Q: The target is a TIGR04076 family protein from a Candidatus Aenigmatarchaeota archaeon: MKGSVPFNIGSGGKKKFLITFDREGCIGAFSCSAVDEKLWEKVPEEGKVNLFGAVLNESGLYEIVLEEGQFSPDAETVCPVNVIKIKEITDEQAKEWEDKNRKQ

The starting binder is this nanobody: EVQLVESGGGLVQPGGSLRLSCTASGMTSSILVMGWYRQAPGNQRELAATIISDGRPYYADSVKGRFTISRDKNTVYLQMNSLKPEDTAVYYCHLVLKTRDGNKVTYWGQGTQVTVSS

Folding the sequences together gives this model.
Amino acid sequence: MKGSVPFNIGSGGKKKFLITFDREGCIGAFSCSAVDEKLWEKVPEEGKVNLFGAVLNESGLYEIVLEEGQFSPDAETVCPVNVIKIKEITDEQAKEWEDKNRKQ
Amino acid sequence: EVQLVESGGGLVQPGGSLRLSCTASGMTSSILVMGWYRQAPGNQRELAATIISDGRPYYADSVKGRFTISRDKNTVYLQMNSLKPEDTAVYYCHLVLKTRDGNKVTYWGQGTQVTVSS
Repeated sequence: MKGSVPFNIGSGGKKKFLITFDREGCIGAFSCSAVDEKLWEKVPEEGKVNLFGAVLNESGLYEIVLEEGQFSPDAETVCPVNVIKIKEITDEQAKEWEDKNRKQ
Repeated sequence: EVQLVESGGGLVQPGGSLRLSCTASGMTSSILVMGWYRQAPGNQRELAATIISDGRPYYADSVKGRFTISRDKNTVYLQMNSLKPEDTAVYYCHLVLKTRDGNKVTYWGQGTQVTVSS
């Protein structure tokens, strides 16, 4: 089982990733929840999922920065409508995101 | 040209079994995911089961313990046991390939009807 400590970004070593989620486009197929149920919470009454711990950005997308091992990359691949994107980012970009979104 | 050929749907009574198969051909790149989604009238398409490139299967909660997905090369199977009326839907084969650019391309089968009725 993938045990995660989802909101701790350690210093050093581990790769960092930006996960973005277009919730408006989500159709509630729940594939992402099937592969990573702790990060992708079902909201059946809305026919959507939530990305746990994400913040809404200025483009209307939900986003969160996580480390390698804190999420399943398969969520992006299995999404039938491609509303999930996972991109590796630098430690500097992760720090900028943390400073902007978690210290506010 | 990528083609998906589905088979195995039909009408069964509650408690019955069906086995779906889907064979993918014409690919020039590697398979990332094969799986099955289903859509009942008036509903959005939802996951039934999926199997990723390393062979790990994942299931919708509503089918766990009753459905088993497996893959042999370019063919994915869905064994459906203990079928219930709420399993009635069109089942679509889902294929995701990795392109040379590192992007992903999704293909869908034409769908096969599964009807569970007394």

How does it sit on the target?

A: The structures and binding effects here are all inferred by computation, not observed. Numbering is sequential along each chain, not an antibody scheme.

In the binder's framework, Y37 and L47 meet target A29 and S31, W108 rests on target P80, and D61 pairs with target K42. CDR1 covers target T77 and V78. R56 in CDR2 and K104 in CDR3 form salt bridges with target D74 and E76, respectively. This design is our first reference, the best so far, on which each step builds.

Q: The first step edits the binder from R to T at position 56 and K to W at position 104, replacing both those residues. What happens to the bound state?

A: It is predicted to be greatly destabilised, and no reliable pose emerges. Losing two salt bridges is a plausible cause.

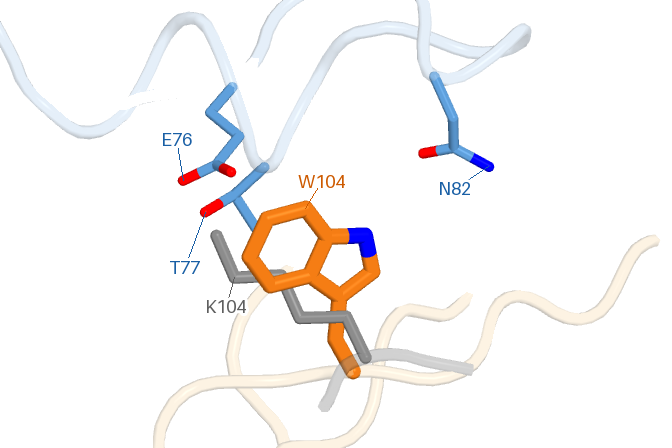
K to W at position 104, overlaid on the reference pose near target E76, T77 and N82, with the old side chain gray, the new orange and the target blue. Each close-up shows one of several predicted models, with close polar atoms joined by dashes; the text follows the consensus of the predictions, so the two can differ.

Q: Next come T to M at position 50, which grazes target V78, and K to Y at position 104, which bonds to target E76 and T77. Help or hurt?

A: They hurt in the prediction. M50 meets target S31 and V78, and Y104 lies against E76 and T77. That packing probably cannot repay the lost polar bonds and the contacts lost elsewhere.

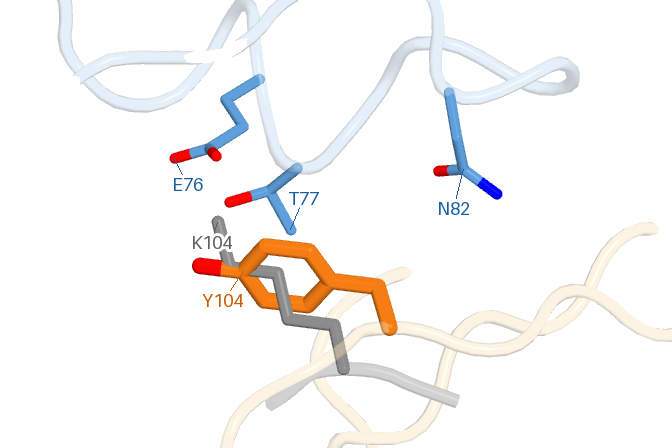
K to Y at position 104, near target E76, T77 and N82.

Q: Does R to V at position 56 alone, replacing the partner of target D74, weaken or strengthen the grip?

A: It weakens the predicted grip sharply. V56 makes no lasting contact. Binder Y58 gains a hydrogen bond to D74, apparently a poor substitute for the charge pair.

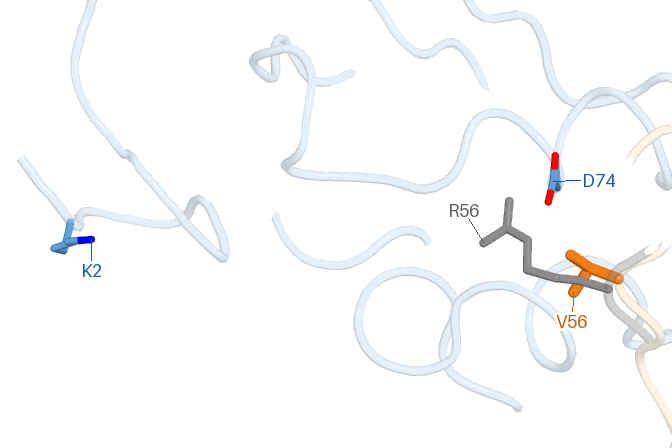
R to V at position 56, with target K2 and D74.

Q: Does replacing that same salt-bridging residue, R to I at position 56, make the association less stable?

A: Yes, the modelled association is less stable, though the loss is smaller than with valine. Isoleucine also fails to engage the target, suggesting that this position needs reach and positive charge.

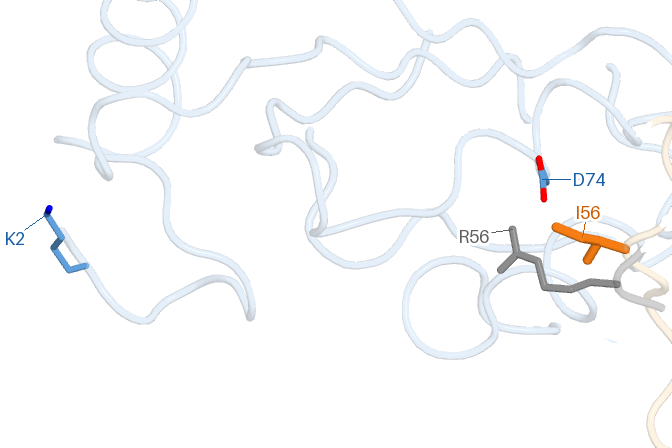
R to I at position 56, with target K2 and D74.

Q: Binder Y58 rests on target A34 and V35. How does Y to M at position 58 affect the bound state?

A: The computed bound state is strongly destabilised. M58 touches the same residues, and binder S53 gains a hydrogen bond to target D74, so the contacts do not explain the drop.

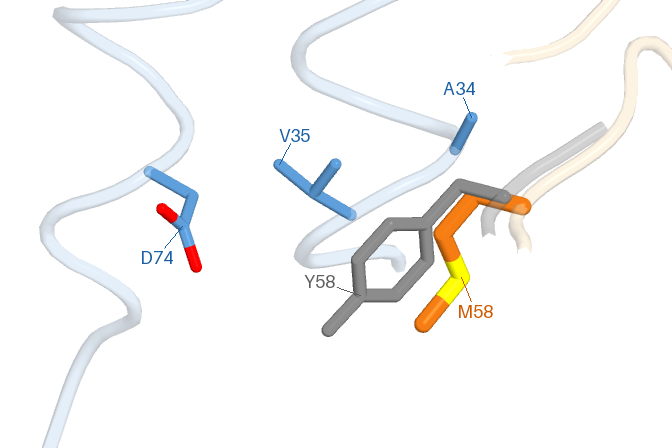
Y to M at position 58, near target A34, V35 and D74.

Q: Does R to P at position 100, a CDR3 site with no persistent target contact, help or hurt?

A: Neither, by prediction. Proline also stays clear of the target, which may explain the tolerance. The edit is not kept.

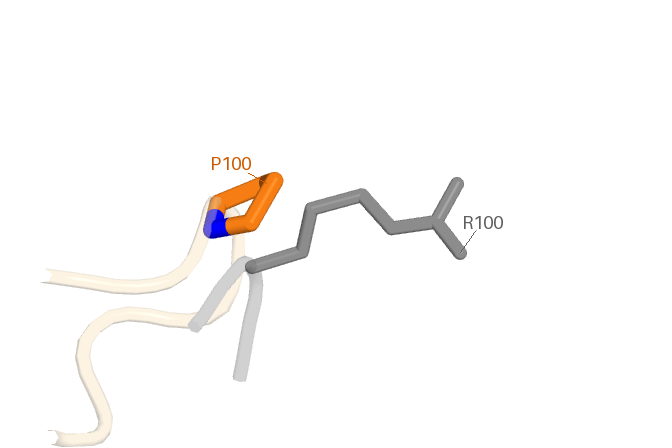
R to P at position 100, with no target residue close enough to draw.

Q: What happens to the grip with R to Q at position 56 and Y to R at position 59? The old residues pair with target D74 and brush target A34, respectively.

A: The expected grip weakens. Q56 only grazes D74, and R59 remains marginal at A34. The missing salt bridge is again the likely cost, even with a polar replacement.

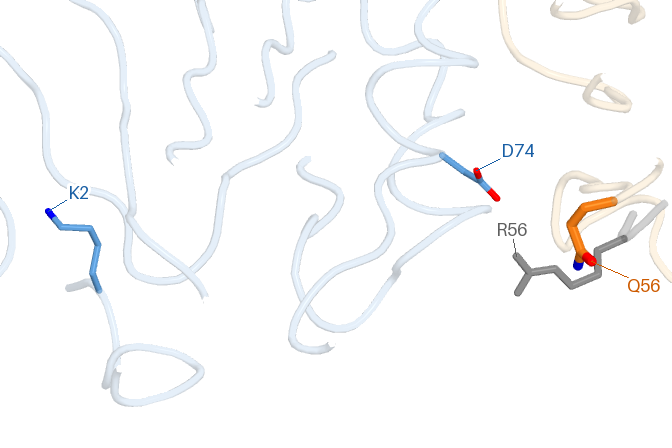
R to Q at position 56, with target K2 and D74.

Q: Binder L32 leans on target T77, and I52 on target D74. Do L to R at position 32 and I to L at position 52 make the association less stable?

A: Yes, predicted stability falls. Both new residues keep those partners, but binder K104 trades its salt bridge and T77 side-chain bond for hydrogen bonds to the target backbone and N82. That indirect change may contribute.

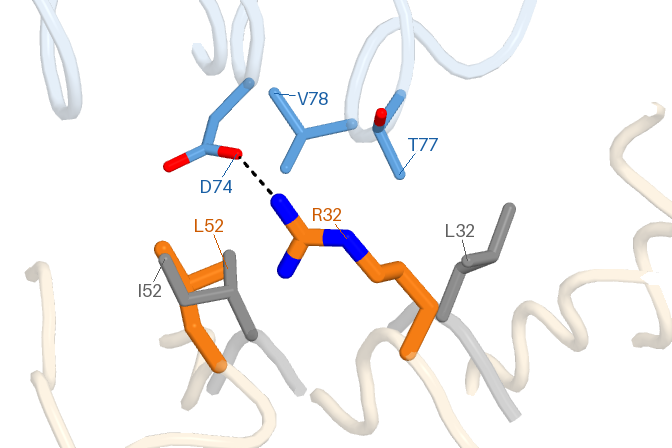
I to L at position 52 and L to R at position 32, near target D74, T77 and V78.

Q: Now take Y to R at position 58, against target A34 and V35, with V to L at position 105, which has no stable contact. How does the bound state respond?

A: It is predicted to be stabilised, and this becomes the reference. R58 keeps the packing and hydrogen-bonds to the A34 backbone, while binder S53 bonds to target D74. L105 makes no lasting contact. The new bonds may help, but neither edit is isolated.

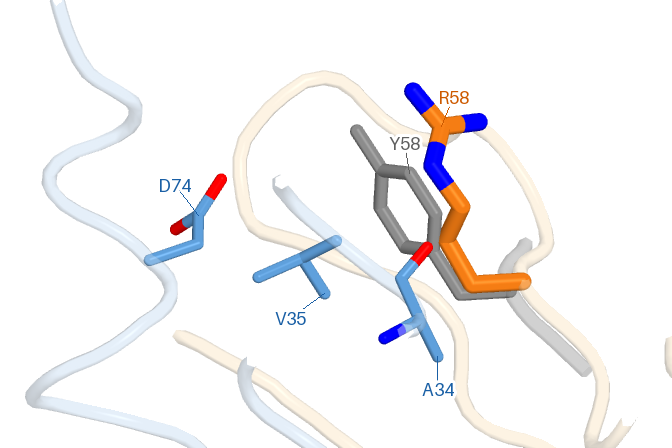
Y to R at position 58, near target A34, V35 and D74.

Q: Do L to Y at position 32, on target T77, and R to Y at position 58, on target A34 and V35, help or hurt?

A: They hurt badly in the model. Y32 hydrogen-bonds to T77 and Y58 to target D74, but the A34 backbone bond goes, and binder V33 loses target T77 and V78. The bulky Y32 may displace its neighbour.

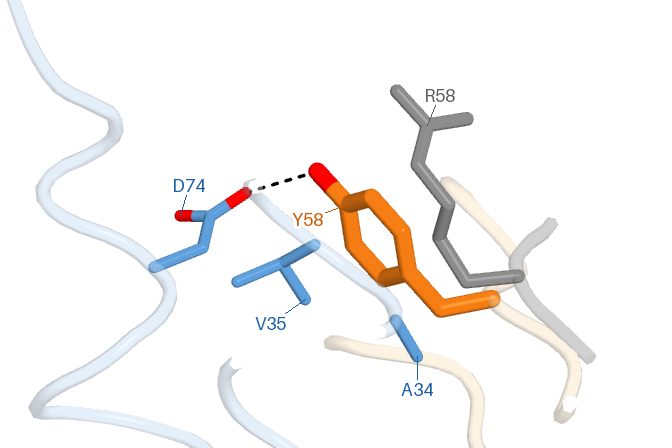
R to Y at position 58, near target A34, V35 and D74.

Q: Binder H94 skims target T77 and V78, while K104 bonds to target E76 and T77. Do H to V at position 94 and K to N at position 104 tighten or loosen the grip?

A: The predicted grip is far looser, with no dependable pose. Short, neutral asparagine cannot reproduce lysine's salt bridge, though either edit could be responsible.

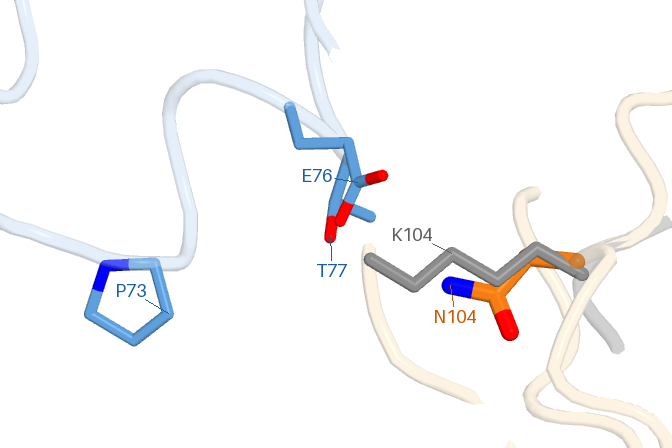
K to N at position 104, overlaid on the reference pose near target P73, E76 and T77.

Q: Next is R to Y at position 58, replacing the partner of the target A34 backbone, with H to S at position 94, that lightly touching site. Is the association less stable?

A: No, it is computed to be more stable, and both edits carry forward. Y58 lies against target A34, V35 and D74 and hydrogen-bonds to D74. S94 has no persistent contact, but binder Q44 and E46 gain contacts with target G28 and F30. The smaller serine may let the framework settle differently, although its share is not isolated.

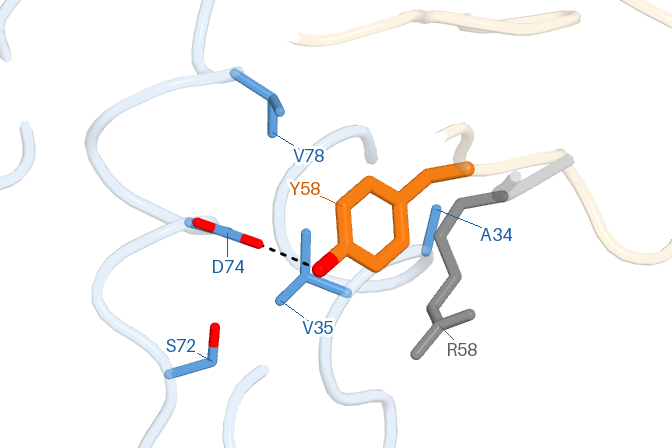
R to Y at position 58, near target A34, V35 and D74.

Q: Binder R56 and Y58 now both bond to target D74. What do R to Y at position 56 and Y to F at position 58 do to the bound state?

A: They are predicted to destabilise it severely, leaving no trustworthy pose. Removing both the charge and the hydroxyl that hold D74 is the likely reason.

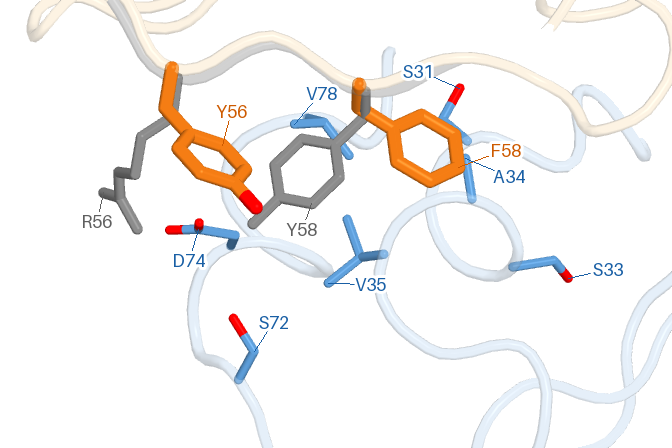
R to Y at position 56 and Y to F at position 58, overlaid on the reference pose near target A34, V35 and D74.

Q: Do V to I at position 33, on target T77, and Y to T at position 58, on target A34, V35 and D74, help or hurt?

A: They hurt predicted binding greatly. The pose is too uncertain to read, though threonine is probably too short to do tyrosine's job.

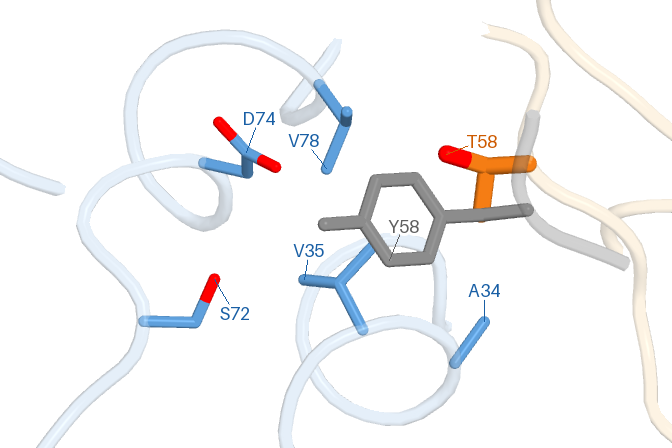
Y to T at position 58, one of the paired edits, with target A34, V35 and D74.

Q: With those same starting contacts, does Y to T at position 58 alone weaken or strengthen the grip?

A: It greatly weakens the modelled grip, so this edit suffices for a large loss. T58 keeps target A34 and V35 but misses D74, supporting the idea that reach matters.

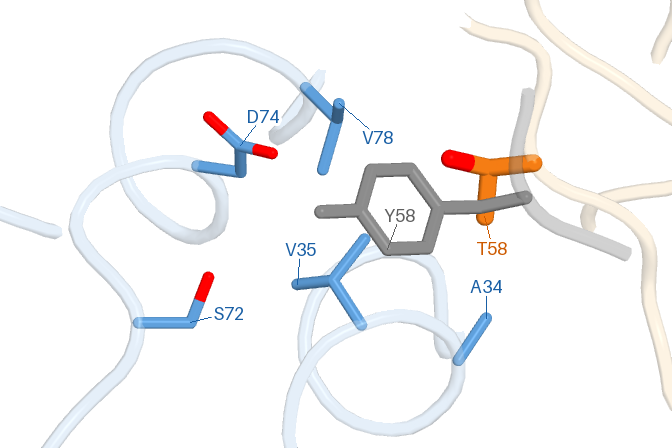
Y to T at position 58, near target A34, V35 and D74.

Q: Binder K104 now bonds to the backbone of target E76 and C79 and contacts N82. Does K to R at position 104 make the association less stable?

A: No, predicted stability is about the same, and lysine stays. R104 bonds to the backbone of target E76 and T77 and to N82, so another long, positive donor seems able to serve.

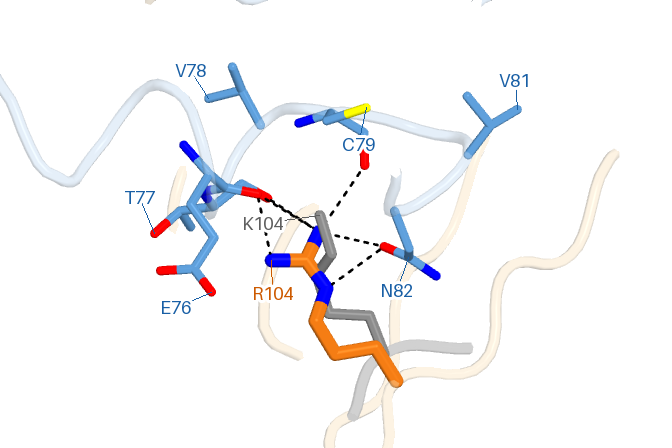
K to R at position 104, near target E76, T77, C79 and N82.

Q: Binder V96 touches target T77 in the starting design but has no lasting contact in this reference. How does V to S at position 96 affect the bound state?

A: The computed bound state is stabilised, giving a new reference. S96 makes no lasting contact either, and binder D61 loses its salt bridge to target K42, so the contacts leave the gain unexplained.

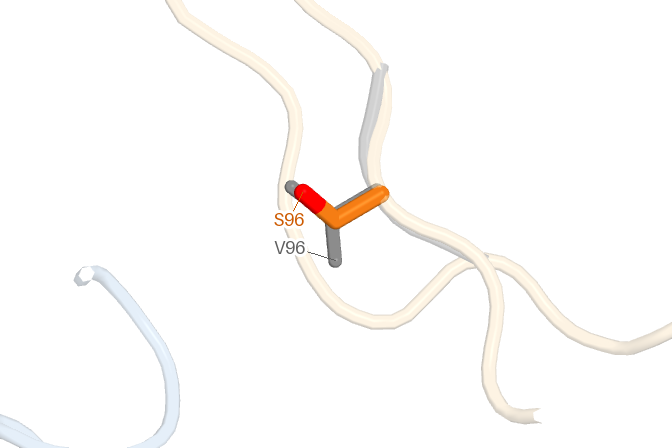
V to S at position 96, with no target residue close enough to draw.

Q: Binder T106 rests on target P80 and bonds to its backbone. Does T to S at position 106 help or hurt?

A: Neither, in the prediction, and threonine stays. S106 hydrogen-bonds to target N82 instead, apparently an even trade.

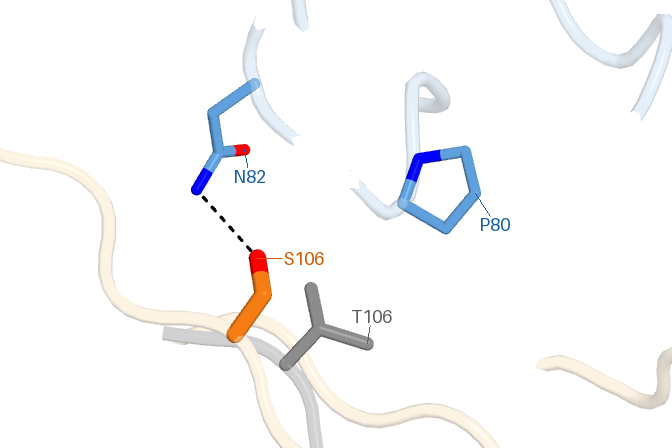
T to S at position 106, near target P80 and N82.

Q: What of the grip after Y to K at position 58, which spans target A34, V35 and D74, and Y to T at position 59, which brushes A34?

A: It is predicted to be much weaker. K58 forms a salt bridge with D74 but loses A34, while T59 stays marginal. An extra charge pair may not replace the ring's packing, though position 59 could contribute.

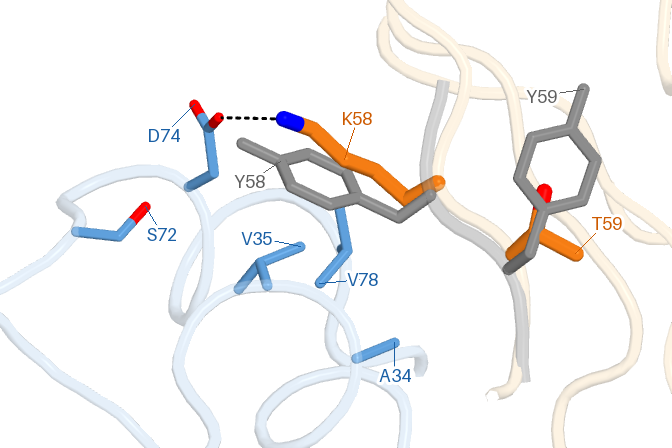
Y to K at position 58 and Y to T at position 59, near target A34, V35 and D74.

Q: Which design is best overall?

A: The predictions favor this one: EVQLVESGGGLVQPGGSLRLSCTASGMTSSILVMGWYRQAPGNQRELAATIISDGRPYYADSVKGRFTISRDKNTVYLQMNSLKPEDTAVYYCSLSLKTRDGNKLTYWGQGTQVTVSS

It carries H to S at position 94, V to S at position 96 and V to L at position 105, with position 58 back to tyrosine. Its predicted binding is far better than the start's, and its interface is modelled with confidence. None of the three new residues holds a steady target contact, so they may act through the shape of CDR3.

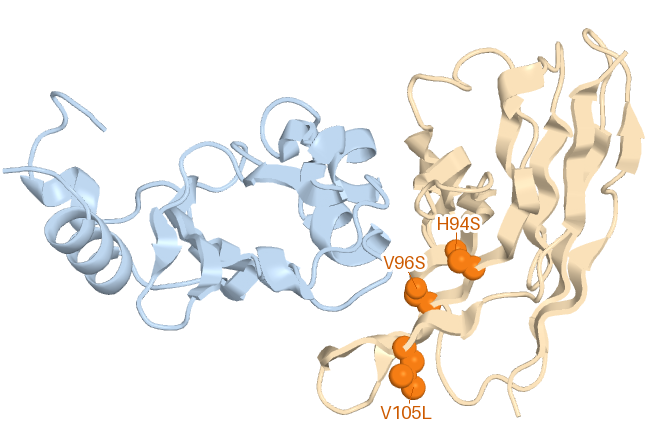
The final complex, with the target pale blue, the binder pale orange and side chains differing from the start as orange spheres.

Q: What does this target want from a binder?

A: The predictions favor holding target D74 with both the charge of binder R56 and the hydroxyl of Y58, whose ring also covers target A34 and V35. Arginine at 58 is workable in one combination. At binder position 104 they favor lysine or arginine, donating hydrogen bonds around target E76 to N82. Framework Y37, L47 and W108 supply aromatic and hydrophobic packing on target A29, S31 and P80, and small serines appear to suit binder positions 94 and 96.

They disfavor the neutral replacements tried at 56, and methionine or threonine at 58. Lysine at 58, neutral residues at 104 and larger ones at 32 also look best avoided, although that evidence comes only from paired edits.